The target was a bacterial ATP synthase F1 complex delta/epsilon subunit N-terminal domain-containing protein.

Target sequence: MKKFKFELVGIEKNYLEEEIEALICETDLGEISILANHHPLITVVKKGEIKIKKNGEIQKILLPFDSILEVKENKARILTMFPI

Starting antibody Fv, with heavy (H:) and light (L:) chains each numbered sequentially: VH: DVQLQESGPSLVKPSQTLSLTCSVTGDSIIIIYSSWIRKFPGNRLEYMGYVLLKGGTNYNPSLKSRISITRDTSKNQYYLDLNSVTTEDTATYYCANGPYVYWGQGTLVTVSA VL: DIVLTQSPATLSVTPGNSVSLSCRASQSVGDNLHWYQQKSHESPRLLIKYATTRASGIPSRFRGRGRGTRFRLSINSVETEDFGMYFCQQIMSPPTTFGGGTKLEIK

Modelled complex:
Amino acid sequence: MKKFKFELVGIEKNYLEEEIEALICETDLGEISILANHHPLITVVKKGEIKIKKNGEIQKILLPFDSILEVKENKARILTMFPI
Amino acid sequence: DVQLQESGPSLVKPSQTLSLTCSVTGDSIIIIYSSWIRKFPGNRLEYMGYVLLKGGTNYNPSLKSRISITRDTSKNQYYLDLNSVTTEDTATYYCANGPYVYWGQGTLVTVSA
Amino acid sequence: DIVLTQSPATLSVTPGNSVSLSCRASQSVGDNLHWYQQKSHESPRLLIKYATTRASGIPSRFRGRGRGTRFRLSINSVETEDFGMYFCQQIMSPPTTFGGGTKLEIK
Repeated sequence: MKKFKFELVGIEKNYLEEEIEALICETDLGEISILANHHPLITVVKKGEIKIKKNGEIQKILLPFDSILEVKENKARILTMFPI
Repeated sequence: DVQLQESGPSLVKPSQTLSLTCSVTGDSIIIIYSSWIRKFPGNRLEYMGYVLLKGGTNYNPSLKSRISITRDTSKNQYYLDLNSVTTEDTATYYCANGPYVYWGQGTLVTVSA
Repeated sequence: DIVLTQSPATLSVTPGNSVSLSCRASQSVGDNLHWYQQKSHESPRLLIKYATTRASGIPSRFRGRGRGTRFRLSINSVETEDFGMYFCQQIMSPPTTFGGGTKLEIK
């Protein structure tokens, strides 16, 4: 399965960096899935549960705030105001 | 599901260091940060601090000179050290998952001579 | 720090009646407010996350509303297991802070 870089970041911090197969999250228009080589995208992702698929297994991450997802150049980056 | 459990001594003498462990078990979740909260007699809850998965910390300014929160990701454990305790530190201590969805059962720590 | 003021401090109610608990923030927290129930010698039980969303397993008689600086927790048709302490918590701005609590007791 093809992989891409996933980052969960704040203003001056990297909270998590992983190479993953899929990112599943919720937007205002519904659930989206990001796979390797996804076209460029910027969207708001809703706070709450997001999922990553790594080595065939699903892991969950709890976002405390609505955040911005940026997808480009085979990388997905969620910018959030973690944590409180 | 995720379960958190506090452990450590229930009695600490004044001027000593209070040391507690939070053990995390359960399903496939990545815990980005873990927090320590305490509840005083009289039901006042106080945020103490958190530690990030990568080791960065944030502490309540009221505790900043006395508190240290660390982690061992290989054991899924988080640690609280509170130095120079007094009887005013008597409280039930809780660990909680980042956005406070999962809490431990709490452990009462009494500071007494 | 953001101060949360809960009122009333104590609320006496006969089972079957409905109540509303108040939490007021000293500055806006958006919807970044949690409500907890805590019975004696138990950990806090998350009831409502993000002002309005019931946590998993929480009965529909618990409802949260509000945004900004004013929040309410409603309990419709109070049951005997509902008596205990109720706390609000803001998760908008560090440090996270808690209200002083409302004790719900049998009338």

All structures and binding outcomes here were computed predictions, not measurements.

## Trial 1

Isoleucine was put in place of H:Tyr33 in CDR-H1, and leucine in place of L:Pro95 in CDR-L3. The tyrosine had rested against the target's Phe82 and Pro83 (target residues carry no prefix), while the proline had no steady contact. The predicted effect was positive, and this variant became the template. Neither new side chain held a contact, but H:Ser28 gained a hydrogen bond to Gln59 and H:Ile32 lost touch with Ile61. These changes did not clearly explain the gain.

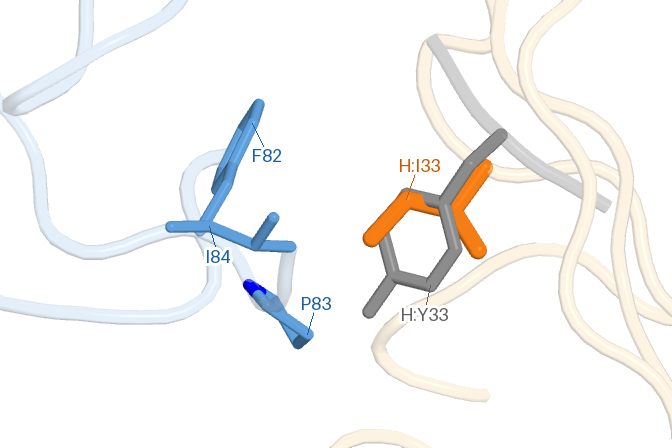
Isoleucine in place of H:Tyr33 near Phe82, Pro83 and Ile84, with the old side chain gray, the new one orange and target residues blue. Each close-up shows one of several predicted models, with close polar atoms joined by dashes; the text counts only contacts that most of the models share.

## Trial 2

Isoleucine replaced H:Lys54 in CDR-H2, which had hydrogen-bonded to Asn14 and touched Tyr15. Serine replaced H:Tyr102 in CDR-H3, which had lain against Leu62. The predicted effect was strongly negative. No reliable binding arrangement emerged, perhaps because isoleucine lacked lysine's hydrogen-bonding tip and serine was too small to cover Leu62.

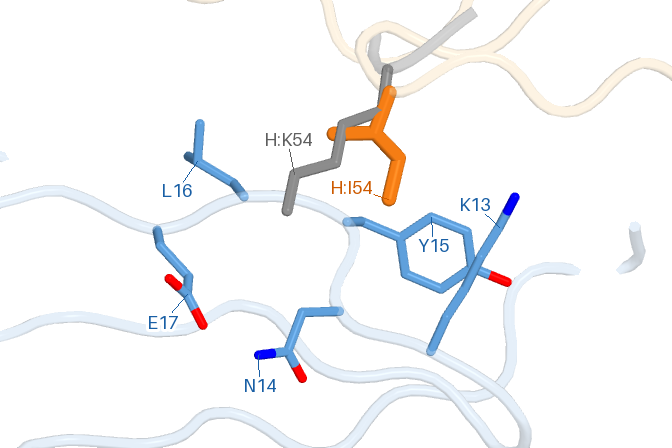
Isoleucine in place of H:Lys54, beside Asn14 and Tyr15.

## Trial 3

Arginines went in place of two CDR-H2 residues: H:Tyr50, hydrogen-bonded to the Ile84 backbone, and H:Leu53, which touched Leu16. The pair had a large negative predicted effect. The complex could not be modelled with confidence; two positive charges probably suited these hydrophobic neighbors poorly.

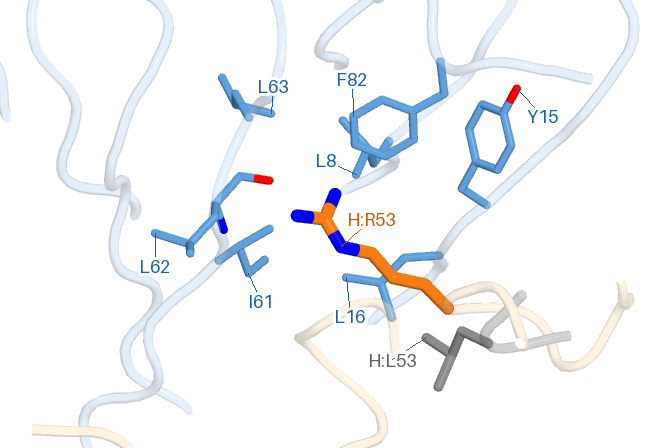
Arginine in place of H:Leu53, overlaid on the template's pose near Tyr15 and Leu16.

## Trial 4

Methionine took the place of H:Ile32, which sat against Leu8 and Tyr15, and valine that of H:Asn58, which had no lasting contact. In prediction, the effect was sharply negative. The antibody's placement became uncertain. Methionine, though hydrophobic, may have fitted less well than branched isoleucine, but the valine could also have contributed.

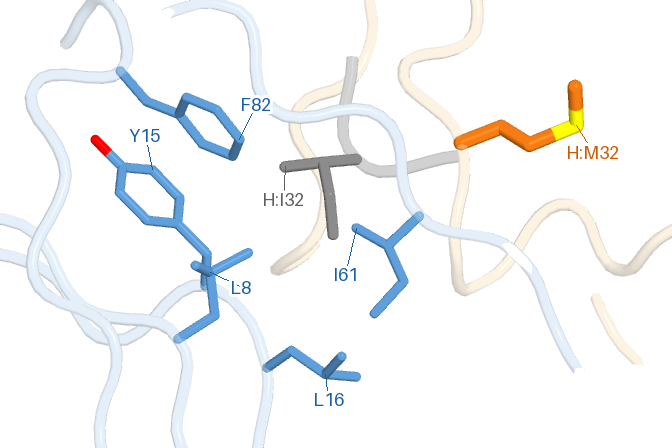
Methionine in place of H:Ile32, overlaid on the template's pose near Leu8 and Tyr15.

## Trial 5

Phenylalanine was put in place of H:Tyr50, removing the hydroxyl available to bond with the Ile84 backbone. Proline replaced H:Gly98 in CDR-H3, which had no steady contact. Together they had a positive predicted effect, and both entered the template. H:Phe50 met Phe82 and H:Pro98 met Pro64, while H:Ile29 and H:Ile32 gained contact with Ile61 and H:Ser28 added a backbone hydrogen bond to Gln59. Better nonpolar contact and a stiffer CDR-H3 were plausible reasons, though neither mutation was tested alone.

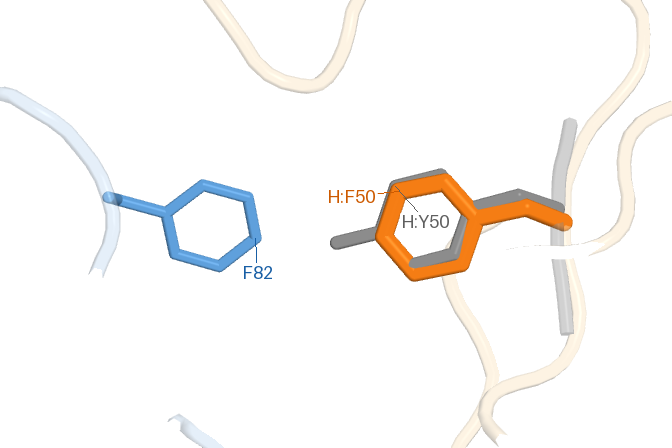
Phenylalanine in place of H:Tyr50 beside Phe82, with the old binder overlaid on the new pose.

## Trial 6

Glycine returned in place of H:Pro98, which had touched Pro64, and alanine replaced L:Met92, which only grazed Pro83 and Ile84. The predicted effect was negative. The glycine made no steady contact, the alanine merely brushed Pro83, and CDR-H1 lost contacts with Gln59, Lys60 and Ile61. This fitted a supporting role for the proline without isolating it.

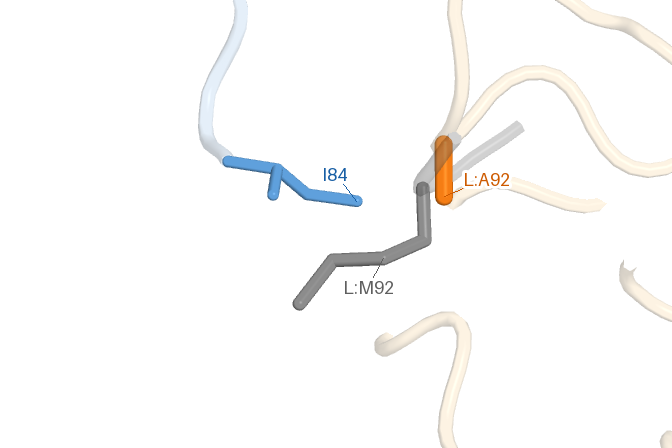
Alanine in place of L:Met92, near Ile84.

## Trial 7

Glutamine replaced H:Ile29, which lay along Lys60, Ile61 and Leu62. Arginine replaced H:Lys54, which by then touched Tyr15 and hydrogen-bonded to Glu12 and Asn14. A strongly negative effect was predicted, with no dependable pose. Glutamine probably covered the hydrophobic strand poorly, and arginine kept lysine's charge but not its shape.

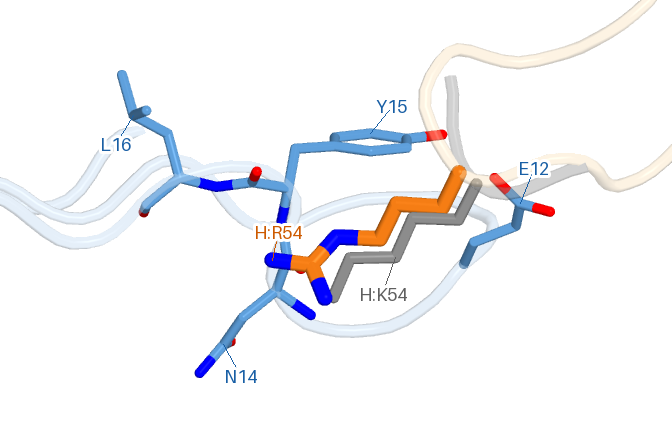
Arginine in place of H:Lys54, overlaid on the template's pose near Glu12, Asn14 and Tyr15.

## Trial 8

Threonine went in place of H:Ile30, which touched Leu16, Gln59 and Ile61 and paired its backbone with Lys60 and Leu62. Leucine replaced H:Gly55, whose backbone bonded to Glu12. The predicted effect was heavily negative, and no convincing complex formed. Threonine offered less nonpolar surface, and leucine may have strained a turn that needed glycine.

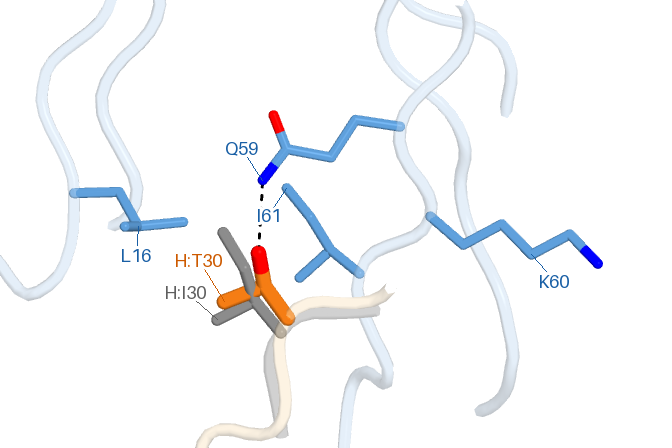
Threonine in place of H:Ile30, among Leu16, Gln59, Lys60 and Ile61.

## Trial 9

Valine replaced H:Ile32, by then against Tyr15, Ile61 and Pro64, and isoleucine replaced H:Leu52, which touched Ile11 and Glu12. These conservative mutations had a large negative predicted effect. The valine kept only Pro64, H:Ile52 touched Tyr15 and Ile84 instead of the leucine's partners, and H:Lys54 lost Glu12. Side-chain shape seemed to matter beyond hydrophobicity alone.

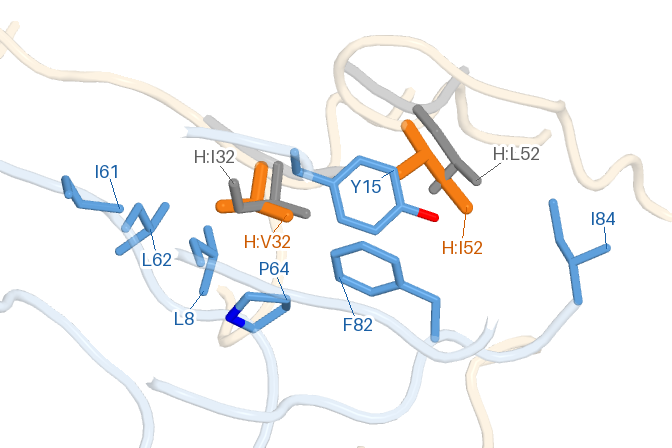
Valine in place of H:Ile32 and isoleucine in place of H:Leu52, near Tyr15, Ile61, Pro64 and Ile84.

## Trial 10

Proline was put in place of H:Phe50, the partner of Phe82, and asparagine in place of H:Pro98, the partner of Pro64. The effect was predicted to be strongly negative. The pose shifted: H:Pro50 met Ile84, H:Asn98 only skimmed Leu62 and Phe82, and H:Asp27 lost its salt bridge to Lys60. Giving up both nonpolar contacts probably unseated the antibody.

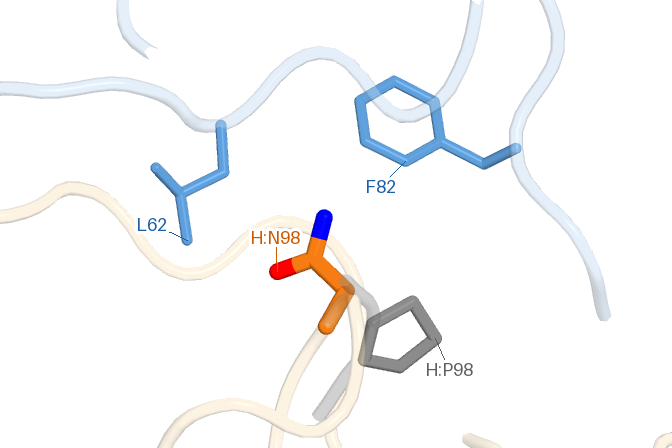
Asparagine in place of H:Pro98 near Leu62 and Phe82, with the old binder overlaid on the new pose.

## Trial 11

Serine replaced H:Ile32, the contact for Tyr15, Ile61 and Pro64. Threonine replaced H:Tyr102, which hydrogen-bonded to Glu49 and touched Leu62. The predicted effect was sharply negative, and the docking was unresolved. Both small polar side chains likely fell short of the surfaces their predecessors had covered.

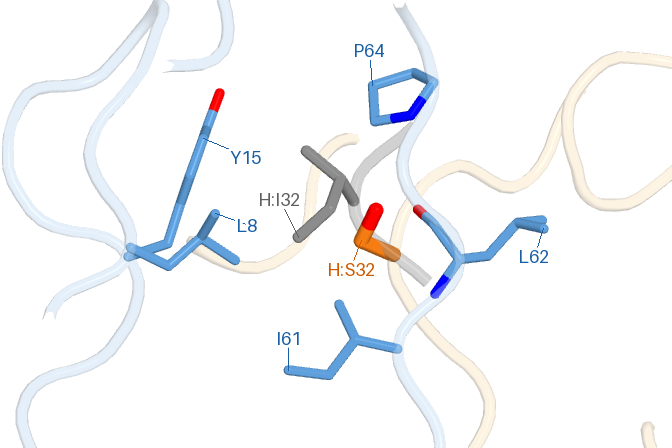
Serine in place of H:Ile32, overlaid on the template's pose near Tyr15, Ile61 and Pro64.

## Trial 12

Methionine took the place of H:Ile31, which touched Leu62, and glutamine that of H:Pro99, which nestled against Lys47, Gly48 and Leu62. Prediction showed a large negative effect. No trustworthy pose was found, possibly because longer, flexible side chains disturbed the close fit around Leu62.

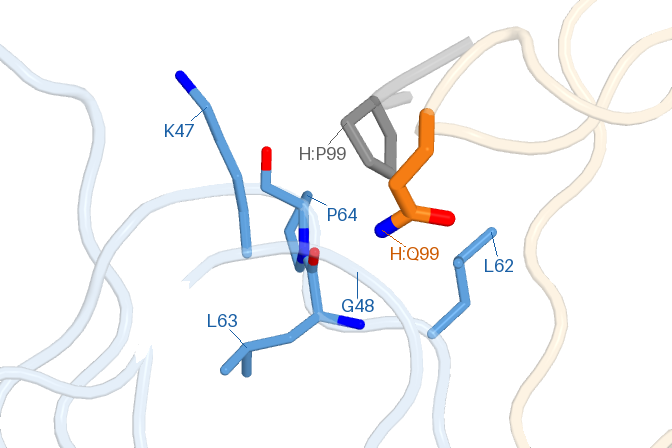
Glutamine in place of H:Pro99, overlaid on the template's pose near Lys47, Gly48 and Leu62.

## Trial 13

Valine replaced H:Ile30 and arginine replaced H:Ile32, two residues that shared Ile61 and touched Leu16 and Tyr15, respectively. The predicted effect was strongly negative. The interface could not be placed confidently. Valine shortened one hydrophobic contact, and arginine probably pushed a charge into the other.

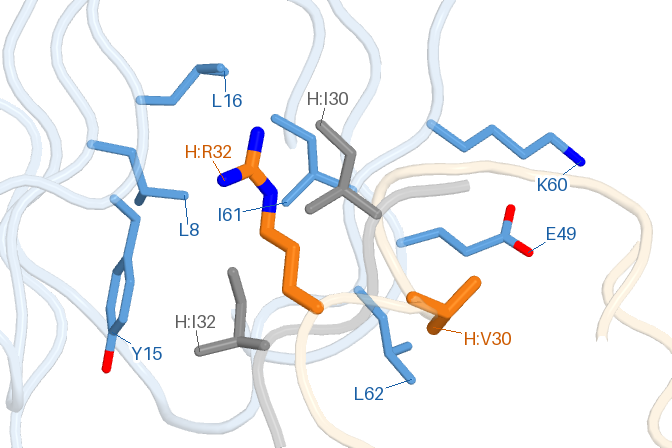
Valine in place of H:Ile30 and arginine in place of H:Ile32, overlaid on the template's pose near Tyr15, Leu16 and Ile61.

## Trial 14

Tyrosine returned in place of H:Phe50, which touched Phe82, and phenylalanine replaced H:Tyr102, which engaged Glu49 and Leu62. Moving a hydroxyl this way had a heavily negative predicted effect. In a shifted pose, H:Tyr50 only brushed Lys13 and Pro83, and H:Phe102 held no contact. Earlier templates had tolerated H:Tyr50, so the lost Glu49 hydrogen bond was a plausible, unisolated cause.

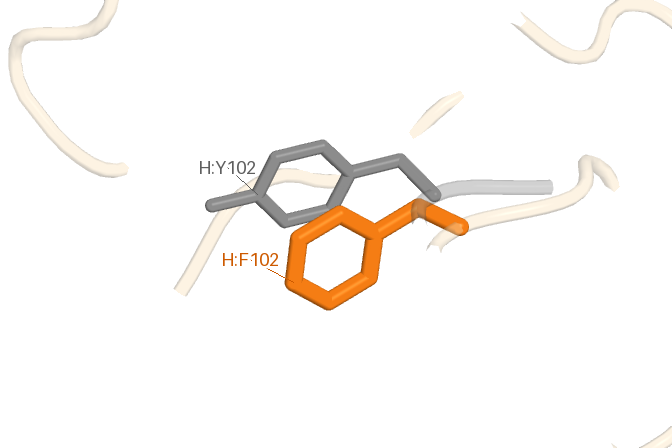
Phenylalanine in place of H:Tyr102, with the old binder overlaid on the new pose and no target residue close enough to draw.

## Trial 15

Tryptophan went in place of H:Ile32, which touched Tyr15, Ile61 and Pro64, and arginine in place of H:Leu53, by then against Tyr15. The predicted effect was large and negative. Tryptophan reached Leu8, Tyr15, Pro64 and Phe82 and bonded to the Leu62 backbone, while arginine met Leu16. However, the pose moved, breaking the Lys60 salt bridge and the backbone bond to Gln59. The added bulk may have displaced CDR-H1.

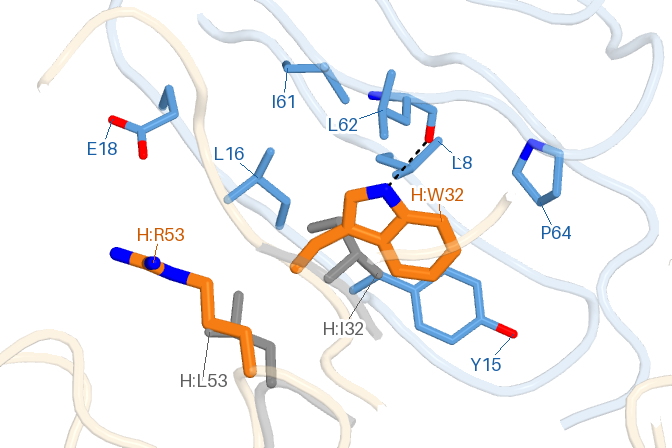
Tryptophan in place of H:Ile32 and arginine in place of H:Leu53 near Leu8, Tyr15 and Leu16, with the old binder overlaid on the new pose.

## Trial 16

Glycine replaced H:Pro99, the contact for Lys47, Gly48 and Leu62, and glutamate replaced L:Tyr50 in CDR-L2, which leaned on Lys47. A sharply negative effect was predicted, without a credible pose. Any attraction between glutamate and Lys47 apparently failed to offset the loss of both rings.

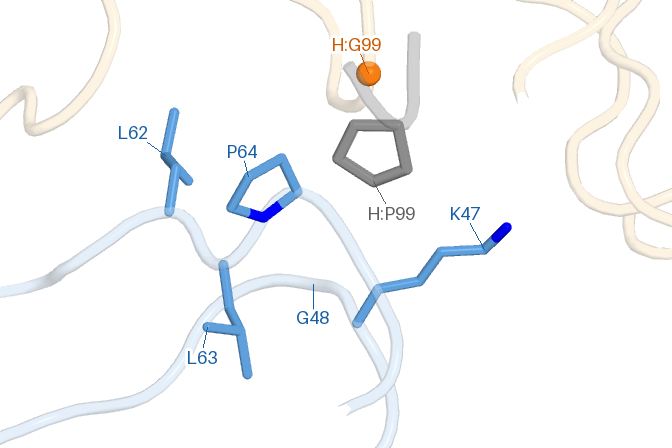
Glycine in place of H:Pro99, beside Lys47, Gly48 and Leu62.

## Trial 17

Leucine replaced H:Ile30, which touched Leu16, Gln59 and Ile61, and tyrosine replaced H:Leu53, which touched Tyr15. The predicted effect was strongly negative. H:Leu30 kept those neighbors but lost the backbone bond to Leu62, H:Tyr53 met Leu16, and H:Ser28 lost its bonds to Gln59 as the pose shifted. Altered shape at either position may have loosened the strand pairing.

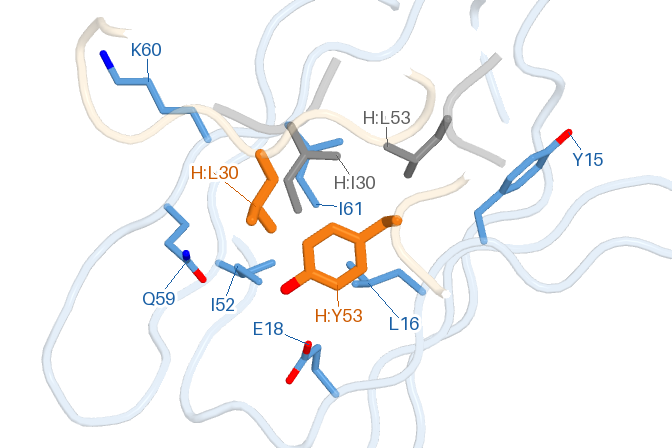
Leucine in place of H:Ile30 and tyrosine in place of H:Leu53, near Tyr15, Leu16, Gln59 and Ile61.

## The best design and what the predictions favored

The best design was the template from trial 5, carrying H:Ile33, H:Phe50, H:Pro98 and L:Leu95. Its interface was confidently modelled, and it was predicted to bind better than the start.

Final sequence: VH: DVQLQESGPSLVKPSQTLSLTCSVTGDSIIIIISSWIRKFPGNRLEYMGFVLLKGGTNYNPSLKSRISITRDTSKNQYYLDLNSVTTEDTATYYCANPPYVYWGQGTLVTVSA VL: DIVLTQSPATLSVTPGNSVSLSCRASQSVGDNLHWYQQKSHESPRLLIKYATTRASGIPSRFRGRGRGTRFRLSINSVETEDFGMYFCQQIMSPLTTFGGGTKLEIK

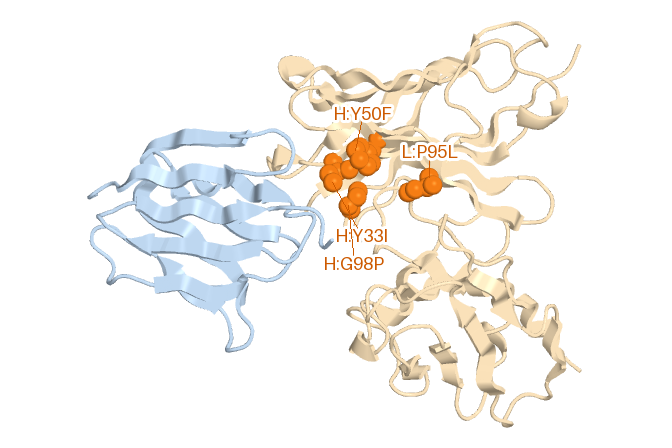
The final complex, with the target pale blue, the binder pale orange and side chains that differ from the start as orange spheres.

The predictions favored CDR-H1 running along the target's Gln59 to Leu62 strand, with backbone pairing from H:Ser28 and H:Ile30 and a salt bridge from H:Asp27 to Lys60. Isoleucines at H:29 to H:33 covered the hydrophobic surface of Tyr15, Leu16, Ile61, Leu62, Pro64, Phe65 and Phe82. Around this core, the models preferred phenylalanine at H:50 against Phe82, prolines at H:98 and H:99 against Pro64 and Leu62, and tyrosine at H:102 for Glu49. H:Leu52 to H:Gly56 held the Ile11 to Tyr15 stretch, with leucines for nonpolar contact and lysine and glycines for hydrogen bonds, while L:Asn32 and L:Tyr50 engaged Lys47.

Because mutations came in pairs, these preferences remained inferences. The predictions argued against resizing H:Ile30 or H:Ile32, placing polar or charged groups on the hydrophobic core, removing the CDR-H3 prolines or the H:Tyr102 hydroxyl, and gaining local contacts at the expense of CDR-H1's hold on the strand.